Q: The target is a DUF2147 domain-containing protein: MMVLLAVAFGALPVWAGPKWKNLGDFTADGQAKEIAVGREISEIAIDVKEGSVIINTLWVREGAAKTEYTVGKRMNKGDATHFIKLGGKRMVTGFRISDGARGRYRVSVK

The starting binder is a nanobody, numbered sequentially along its chain: QVQLVESGGGLVQAEGSLRLSCLVSGDIFDDVVLGWYRQAPGKQREFVARIFWDDDKDYADSVRGRFTISKDNSKKTLYLQMGSLQPEDTAVYYCRLAYYGSYWGQGTQVTVSS

Backbone model:
């Protein structure tokens, strides 16, 4: 029997560790990326898959609301994952990403 | 607090093999990026391989086809199987855990003799 951390309401916990969801790989060609999300998330991760990537900004959309996160740095393949905390679970409808430097990167959420 | 402890380094002949291990202590292992880096004397530390939470893997071009990264979530252990070793692979090898910053091990020496 697998025993997990207790959940609210007194039920026996089911093991369900948080899971990252890959939203896709993108070419940092300078064209803004509009990425559908449509789920509750609390964290974003960005990894460079090939070459070099500059991520300027990432906008988190919650319906009509937008929150801008400045990344503002060049990242190379093998650099540490860039993480963004949203400050709790938020129902995110999508992202808009401004990028450059022609590499490829992956966006993940959980 | 997260700690990483590498093991498995040593002296090996060219064309030989070694398996490095990295034991991760702490609360996080399954949902982070884990990797191997190396630093030869007088050089900058360089990327070798990494493995993501979904078992996707990346390798430096210089080791692709010769090295294999893997992990065992139940043992909280990261591995690097190194084959077809050459003198150019001589370096201190470091384990890295990436999660809102980086945690590094102390390194394990790999020396490949010709």
């Amino acid at each position: 029997m697998m025993v997990l951390l207790a959940v609210a309401f007194g039920a026996l916990p089911v093991w369900a560790g948080p899971k990252w969801k890959n939203l896709g790989d993108f070419t940092a060609d300078g064209q803004a990326k509009e990425i559908a999300v449509g789920r509750e998330i609390s964290e974003i991760a960005i990894d460079v898959k090939e070459g070099s990537v500059i991520i300027n900004t990432l906008w988190v959309r919650e319906g009509a609301a937008k929150t801008e996160y400045t990344v503002g740095k060049r990242m190379n393949k093998g650099d540490a994952t860039h993480f963004i905390k949203l400050g709790g679970k938020r129902m995110v409808t999508g992202f808009r990403i401004s990028d450059g430097a022609r590499g490829r990167y992956r966006v993940s959420v959980k | 607090q997260v700690q990483l402890v590498e093991s498995g380094g040593g002296l090996v002949q060219a064309e030989g093999s070694l398996r490095l291990s990295c034991l991760v202590s702490g609360d996080i292992f399954d949902d982070v990026v884990l990797g191997w880096y190396r630093q030869a004397p007088g050089k900058q530390r360089e990327f070798v391989a990494r493995i993501f939470w979904d078992d996707d893997k990346d390798y430096a071009d210089s080791v692709r086809g010769r090295f294999t990264i893997s992990k065992d979530n139940s043992k909280k252990t990261l591995y690097l199987q190194m084959g077809s070793l050459q003198p150019e692979d001589t370096a201190v090898y470091y384990c890295r855990l990436a999660y809102y910053g980086s945690y590094w091990g102390q390194g394990t020496q790999v020396t490949v003799s010709s």

A: All structures and effects on binding here are computed predictions, plausible but not measured.

Q: Would Y to H at position 100, in the binder's CDR3, help or hurt the interaction with the target?

A: Hurt, according to the prediction. Y100 hydrogen-bonds to target E43 and lies against E43, F83 and K85. The smaller histidine keeps the bond but loses F83, and binder R96 loses its hydrogen bond to the target's G78 backbone. The larger ring probably covers this patch better, and the starting design remains the parent sequence.

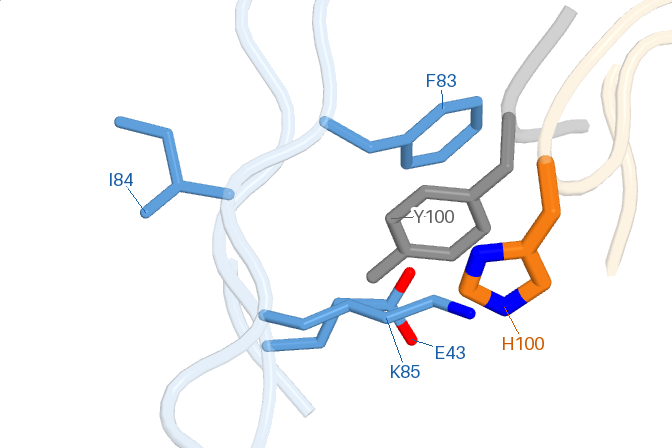
Y to H at position 100 is shown with the old side chain gray, the new one orange, and target E43, F83, I84 and K85 blue. Throughout, dashed lines are the polar contacts of just the one model drawn; only those that persist from model to model count as bonds in the text.

Q: Is the candidate with K to T at position 57, in CDR2, going to bind the target worse?

A: No, about equally in the model. K57 has no lasting contact with the target, and threonine only grazes target K49, so little is lost or gained. The mutation is not kept.

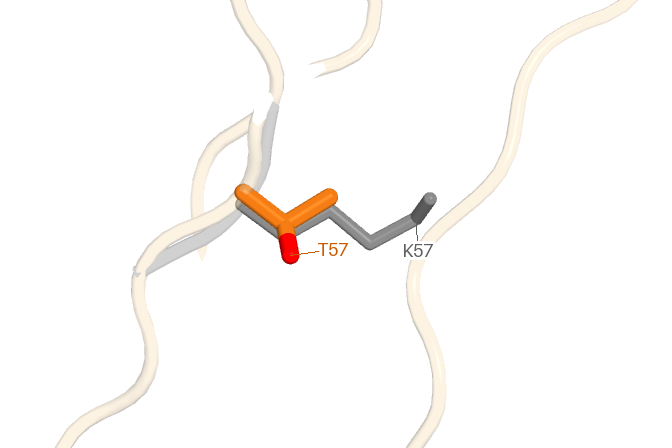
K to T at position 57 is shown, with no target residue near enough to draw.

Q: How does V to I at position 33, in CDR1, change affinity for the target?

A: Probably lowers it, so valine stays. Either side chain just brushes target D47 and T81, but with isoleucine, binder R96 loses its bond to the target's G78 backbone. The extra bulk may shift the fit without adding useful contact.

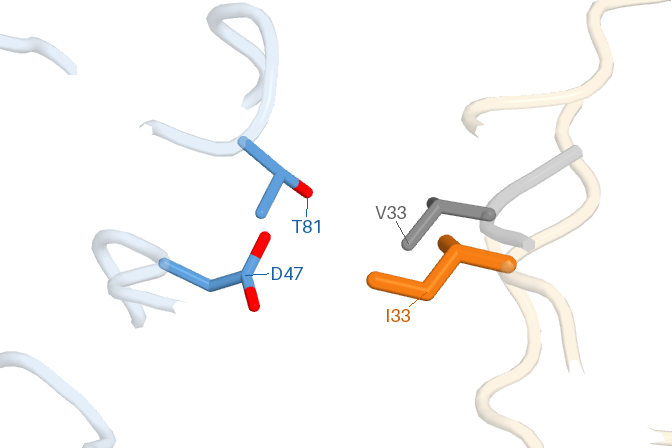
V to I at position 33 appears beside target D47 and T81.

Q: Is complex formation favoured or disfavoured by D to E at position 31, in CDR1, together with Y to H at position 100?

A: Strongly disfavoured in the prediction, and both are dropped. In the parent sequence, D31 forms a salt bridge with target K110 and bonds through its backbone to target W20. This candidate cannot be placed reliably on the target, so there are no new contacts to explain why it fares worse than histidine alone.

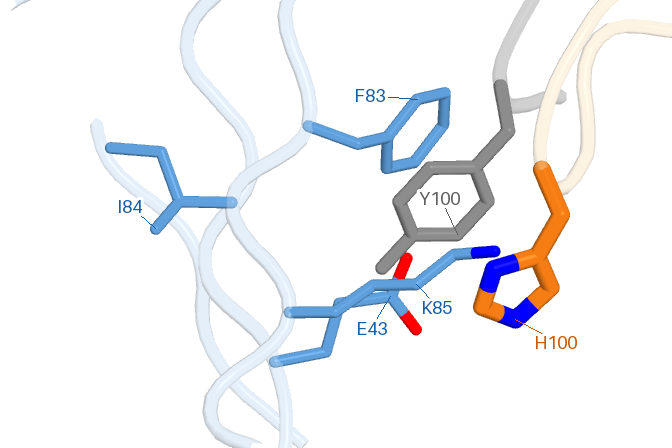
Y to H at position 100 appears with target E43, F83, I84 and K85.

Q: Would V to T at position 32, in CDR1, help or hurt?

A: It is predicted to help, and this candidate becomes the parent sequence. Threonine resembles valine in shape, with a hydroxyl replacing a methyl. Neither residue touches the target consistently, so the contacts do not explain the gain.

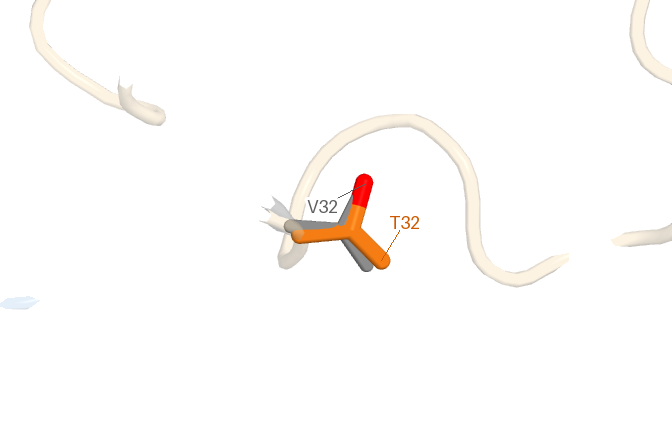
V to T at position 32 is shown, with no target residue within drawing range.

Q: Is a candidate with D to E at position 31, A to V at position 98 and Y to H at position 100 going to bind worse?

A: No, it is expected to bind better, and all three mutations carry forward. E31 gives up the salt bridge to target K110, but lies along K19 and W20 and adds a hydrogen bond to the W20 backbone. In CDR3, A98 only skims target T81 and F83, whereas the larger valine rests against A80 and F83. H100 now retains tyrosine's contacts, and binder Y99 gains a hydrogen bond to target K110.

E31 and H100 fare badly together without T32 and V98, so their effect seems to depend on their neighbours. No single mutation can take the credit.

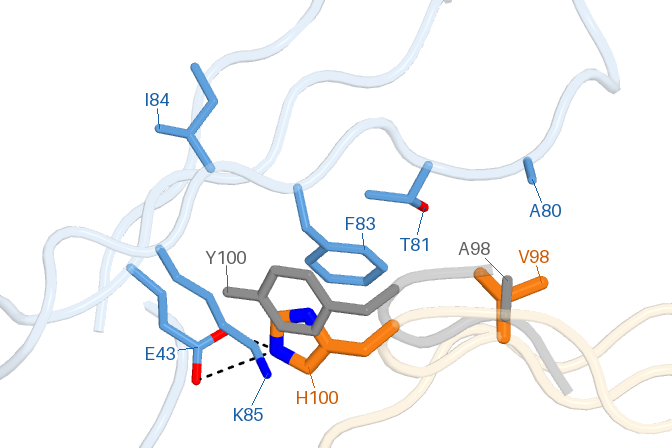
Y to H at position 100 and A to V at position 98 appear with target E43, A80, T81, F83 and K85.

Q: How do E to I at position 31, F to S at position 52 and S to R at position 102 change affinity?

A: They probably lower it sharply, and none is kept. No reliable binding arrangement emerges. Isoleucine cannot form glutamate's side-chain hydrogen bonds, serine lacks the CDR2 ring that rests on target D47, and arginine adds bulk and charge where CDR3 just reaches target A80. Any of these could contribute.

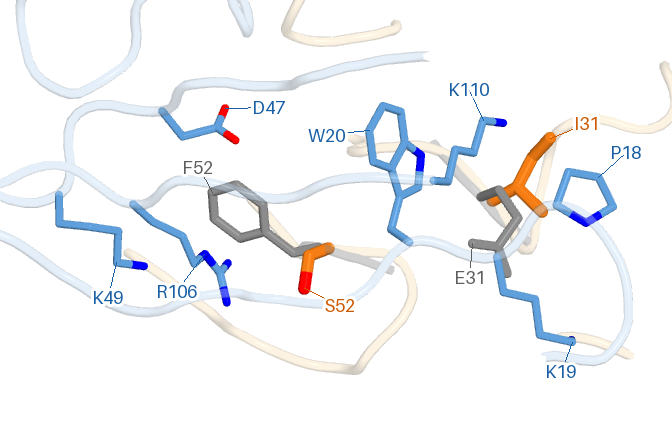
E to I at position 31 and F to S at position 52 are overlaid on the parent sequence's pose, near target K19, W20, D47 and K49.

Q: Is complex formation favoured or disfavoured by W to N at position 53, in CDR2?

A: Strongly disfavoured, as modelled, so tryptophan stays. Its broad ring spans target W20 and A45, while the small, polar asparagine reaches only W20. Binder E31 also loses its close fit against target K19 and W20. Salt bridges appear from binder E31 to target K110 and from binder R50 to target D47, but apparently cannot replace the lost surface contact.

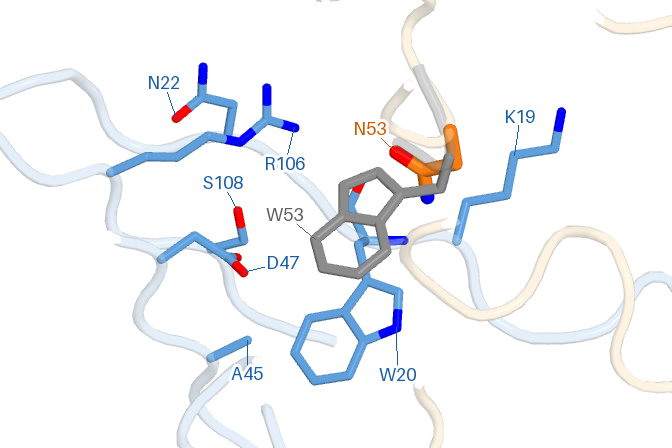
W to N at position 53 appears with target W20, A45, D47 and S108.

Q: Would R to Y at position 50, V to T at position 98 and Y to I at position 99 help or hurt?

A: Hurt badly, by the prediction, leaving the parent sequence unchanged. R50, in CDR2, normally bonds to the backbone of target V48 and D79, V98 sits against target A80 and F83, and Y99 bonds to target K110. The mutations alter the chemistry at all three sites, but without a trustworthy model of the complex, their effects cannot be separated.

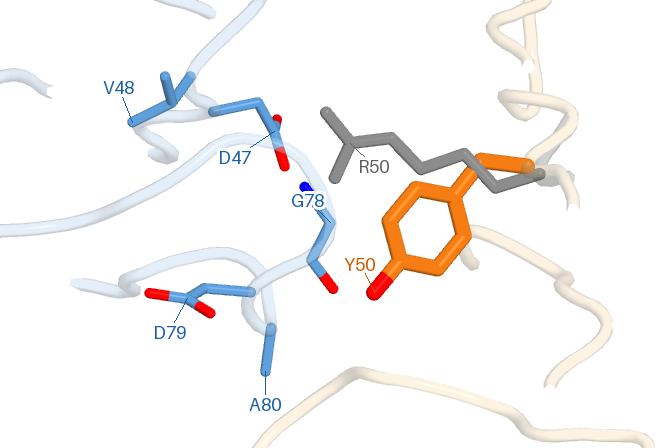
R to Y at position 50 is overlaid on the parent sequence's pose, beside target D47, V48, G78, D79 and A80.

Q: Is the candidate with S to L at position 102 going to bind worse?

A: Yes, far worse in the model, so serine stays. Leucine presses against target A80, which serine hardly reaches. Over in CDR1, however, E31 trades its fit against target K19 and W20, and its bond to the W20 backbone, for a salt bridge with K110. Bulk in CDR3 may be nudging the binder out of position.

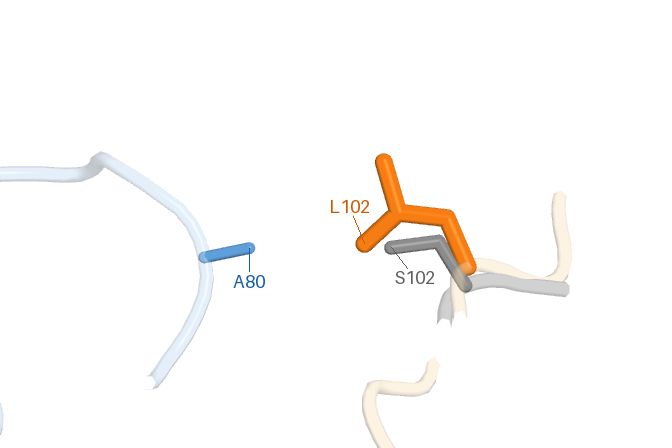
S to L at position 102 appears next to target A80.

Q: How do D to H at position 56, H to Y at position 100 and S to N at position 102 change affinity?

A: They probably lower it greatly, and all are dropped. D56, in CDR2, forms salt bridges with target K49 and R106, which histidine lacks the negative charge to maintain. That is a plausible cause, but the candidate's placement is uncertain and the other mutations may matter too.

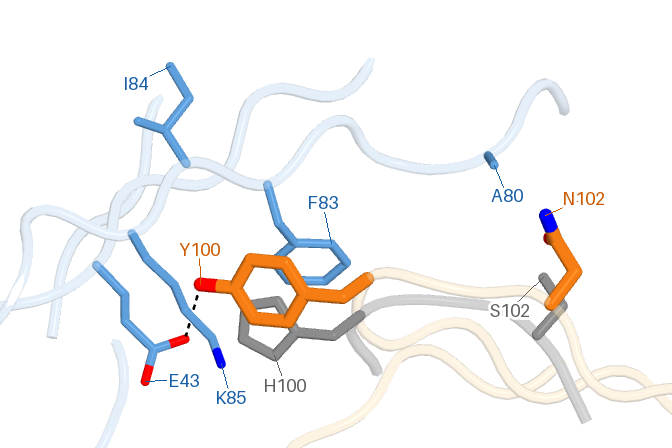
H to Y at position 100 and S to N at position 102 appear with target E43, A80, F83 and K85.

Q: Is complex formation favoured or disfavoured by K to T at position 57 with G to D at position 101, in CDR3?

A: Favoured, as computed, and both join the parent sequence. T57 only brushes target K49, and neither glycine nor aspartate at 101 makes a lasting contact, so the interface offers no clear explanation. T57 alone is neutral in an earlier background, which hints at a role for D101 without isolating it.

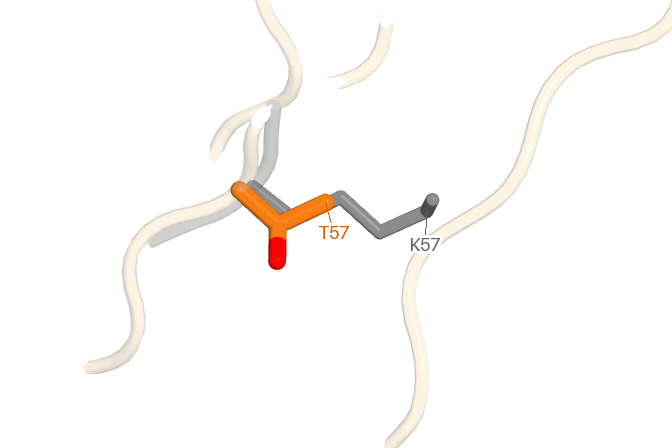
K to T at position 57 is shown, with no target residue close enough to include.

Q: Would R to G at position 50 with D to A at position 56 help or hurt?

A: Hurt severely, the prediction says, so neither is kept. Glycine removes the side chain that pairs with target D47 and bonds to the V48 and D79 backbone. Alanine removes the charge that pairs with target K49 and R106. No dependable complex is found, which suggests this charged network matters.

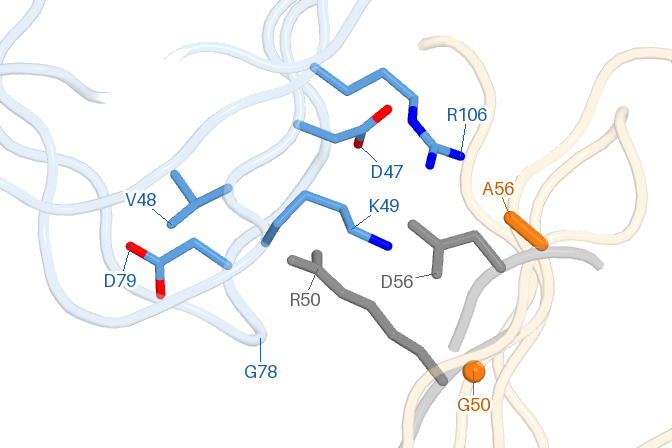
R to G at position 50 and D to A at position 56 appear with target D47, V48, K49, D79 and R106.

Q: Is the candidate with only H to Y at position 100 going to bind worse?

A: No, better in the model, and tyrosine returns to the parent sequence. Both residues bond to target E43 and touch E43, F83 and K85. The differences lie nearby: binder W53 and Y99 gain contact with target F83 as V98 loses it, and Y99 adds a hydrogen bond to target E43. Tyrosine wins both direct comparisons with histidine, perhaps because it supports a better aromatic cluster around F83.

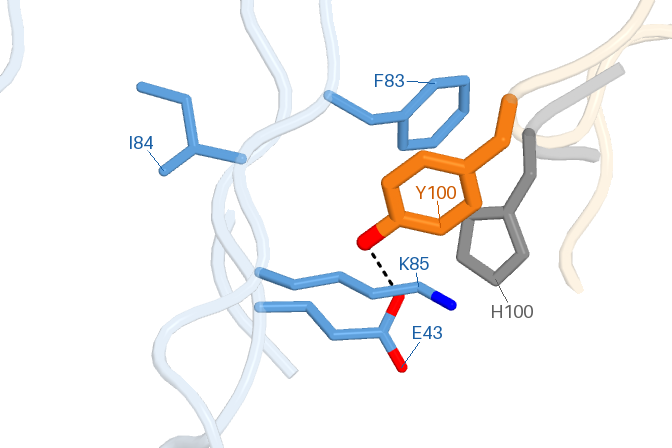
H to Y at position 100 appears with target E43, F83, I84 and K85.

Q: How do R to Y at position 50 and F to W at position 52 change affinity?

A: They probably lower it a great deal, and both are dropped. Y50 bonds to the backbone of target G78 and D79, but loses arginine's salt bridge to D47 and its bond to V48. W52 keeps the contact with target D47, adds a hydrogen bond to it and reaches K49. Meanwhile, binder D58 switches its salt bridge from target K49 to K77, and binder E31 loses much of its hold on target W20 while pairing with K110. The lost charge, the larger rings or both may be responsible.

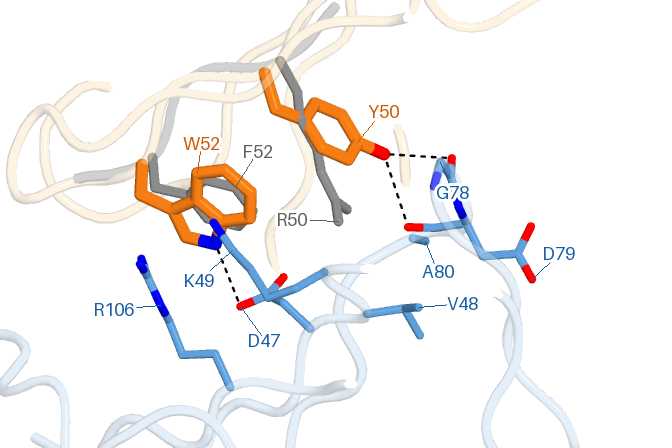
R to Y at position 50 and F to W at position 52 appear with target D47, V48, K49, G78 and D79.

Q: Is complex formation favoured or disfavoured by R to L at position 96, in CDR3?

A: Disfavoured in the prediction, so arginine stays. R96 leans against target A80, whereas leucine makes no consistent contact, probably because it is too short to reach.

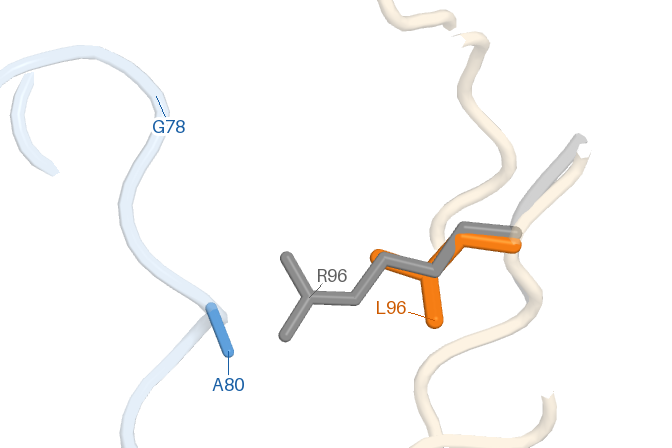
R to L at position 96 appears near target G78 and A80.

Q: Would E to G at position 31 with W to V at position 53 help or hurt?

A: They are predicted to hurt greatly, and neither is kept. G31 retains only its backbone bond to target W20. V53 still touches target W20 and F83 but misses A45 and S108. Binder R50 and D58 also lose their salt bridges to target D47 and K49, respectively. New contacts, including a bridge from D58 to target K77, apparently do not compensate for shrinking both side chains.

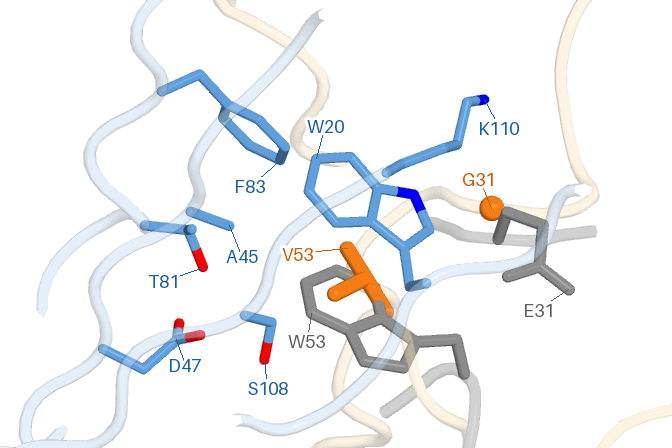
W to V at position 53 and E to G at position 31 appear with target W20, A45, F83, S108 and K110.

Q: Which candidate is best overall?

A: It carries D to E at position 31, V to T at position 32, K to T at position 57, A to V at position 98 and G to D at position 101. It is predicted to bind far better than the starting design, with a confidently modelled interface.

Its sequence is: QVQLVESGGGLVQAEGSLRLSCLVSGDIFDETVLGWYRQAPGKQREFVARIFWDDDTDYADSVRGRFTISKDNSKKTLYLQMGSLQPEDTAVYYCRLVYYDSYWGQGTQVTVSS

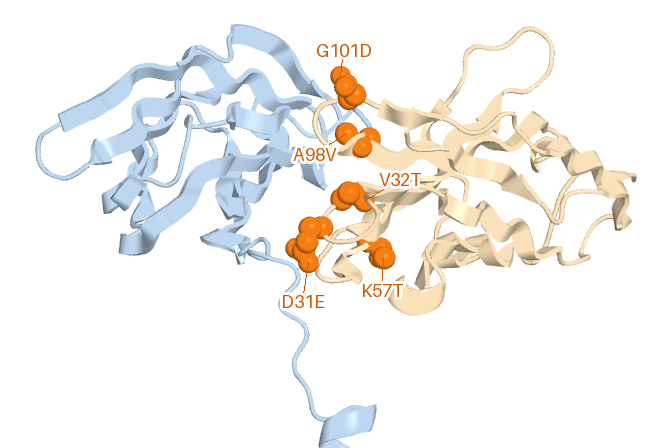
The whole final complex is shown with the target pale blue, the binder pale orange, and side chains that differ from the start as orange spheres.

Q: What does this target want from a binder?

A: The predictions favour complementary charges in CDR2: R50 facing target D47, and acidic residues at 54, 56 and 58 facing target K49 and R106. They also favour aromatic rings, with F52 against target D47, W53 across target W20, A45, F83 and S108, and Y99 and Y100 touching target F83 while bonding to E43.

Around that core, the best candidate places a glutamate at 31 along target K19 and W20, a long arginine at 96 and a compact valine at 98 against target A80, and Y37, F47 and Y59 on the target's K77 and G78 loop. T32 is favoured without steady contact.

The predictions argue against shrinking W53, stripping charge from CDR2, or adding bulk at binder positions 33 and 102. Even a new contact can come with weaker predicted binding when others are lost across the interface.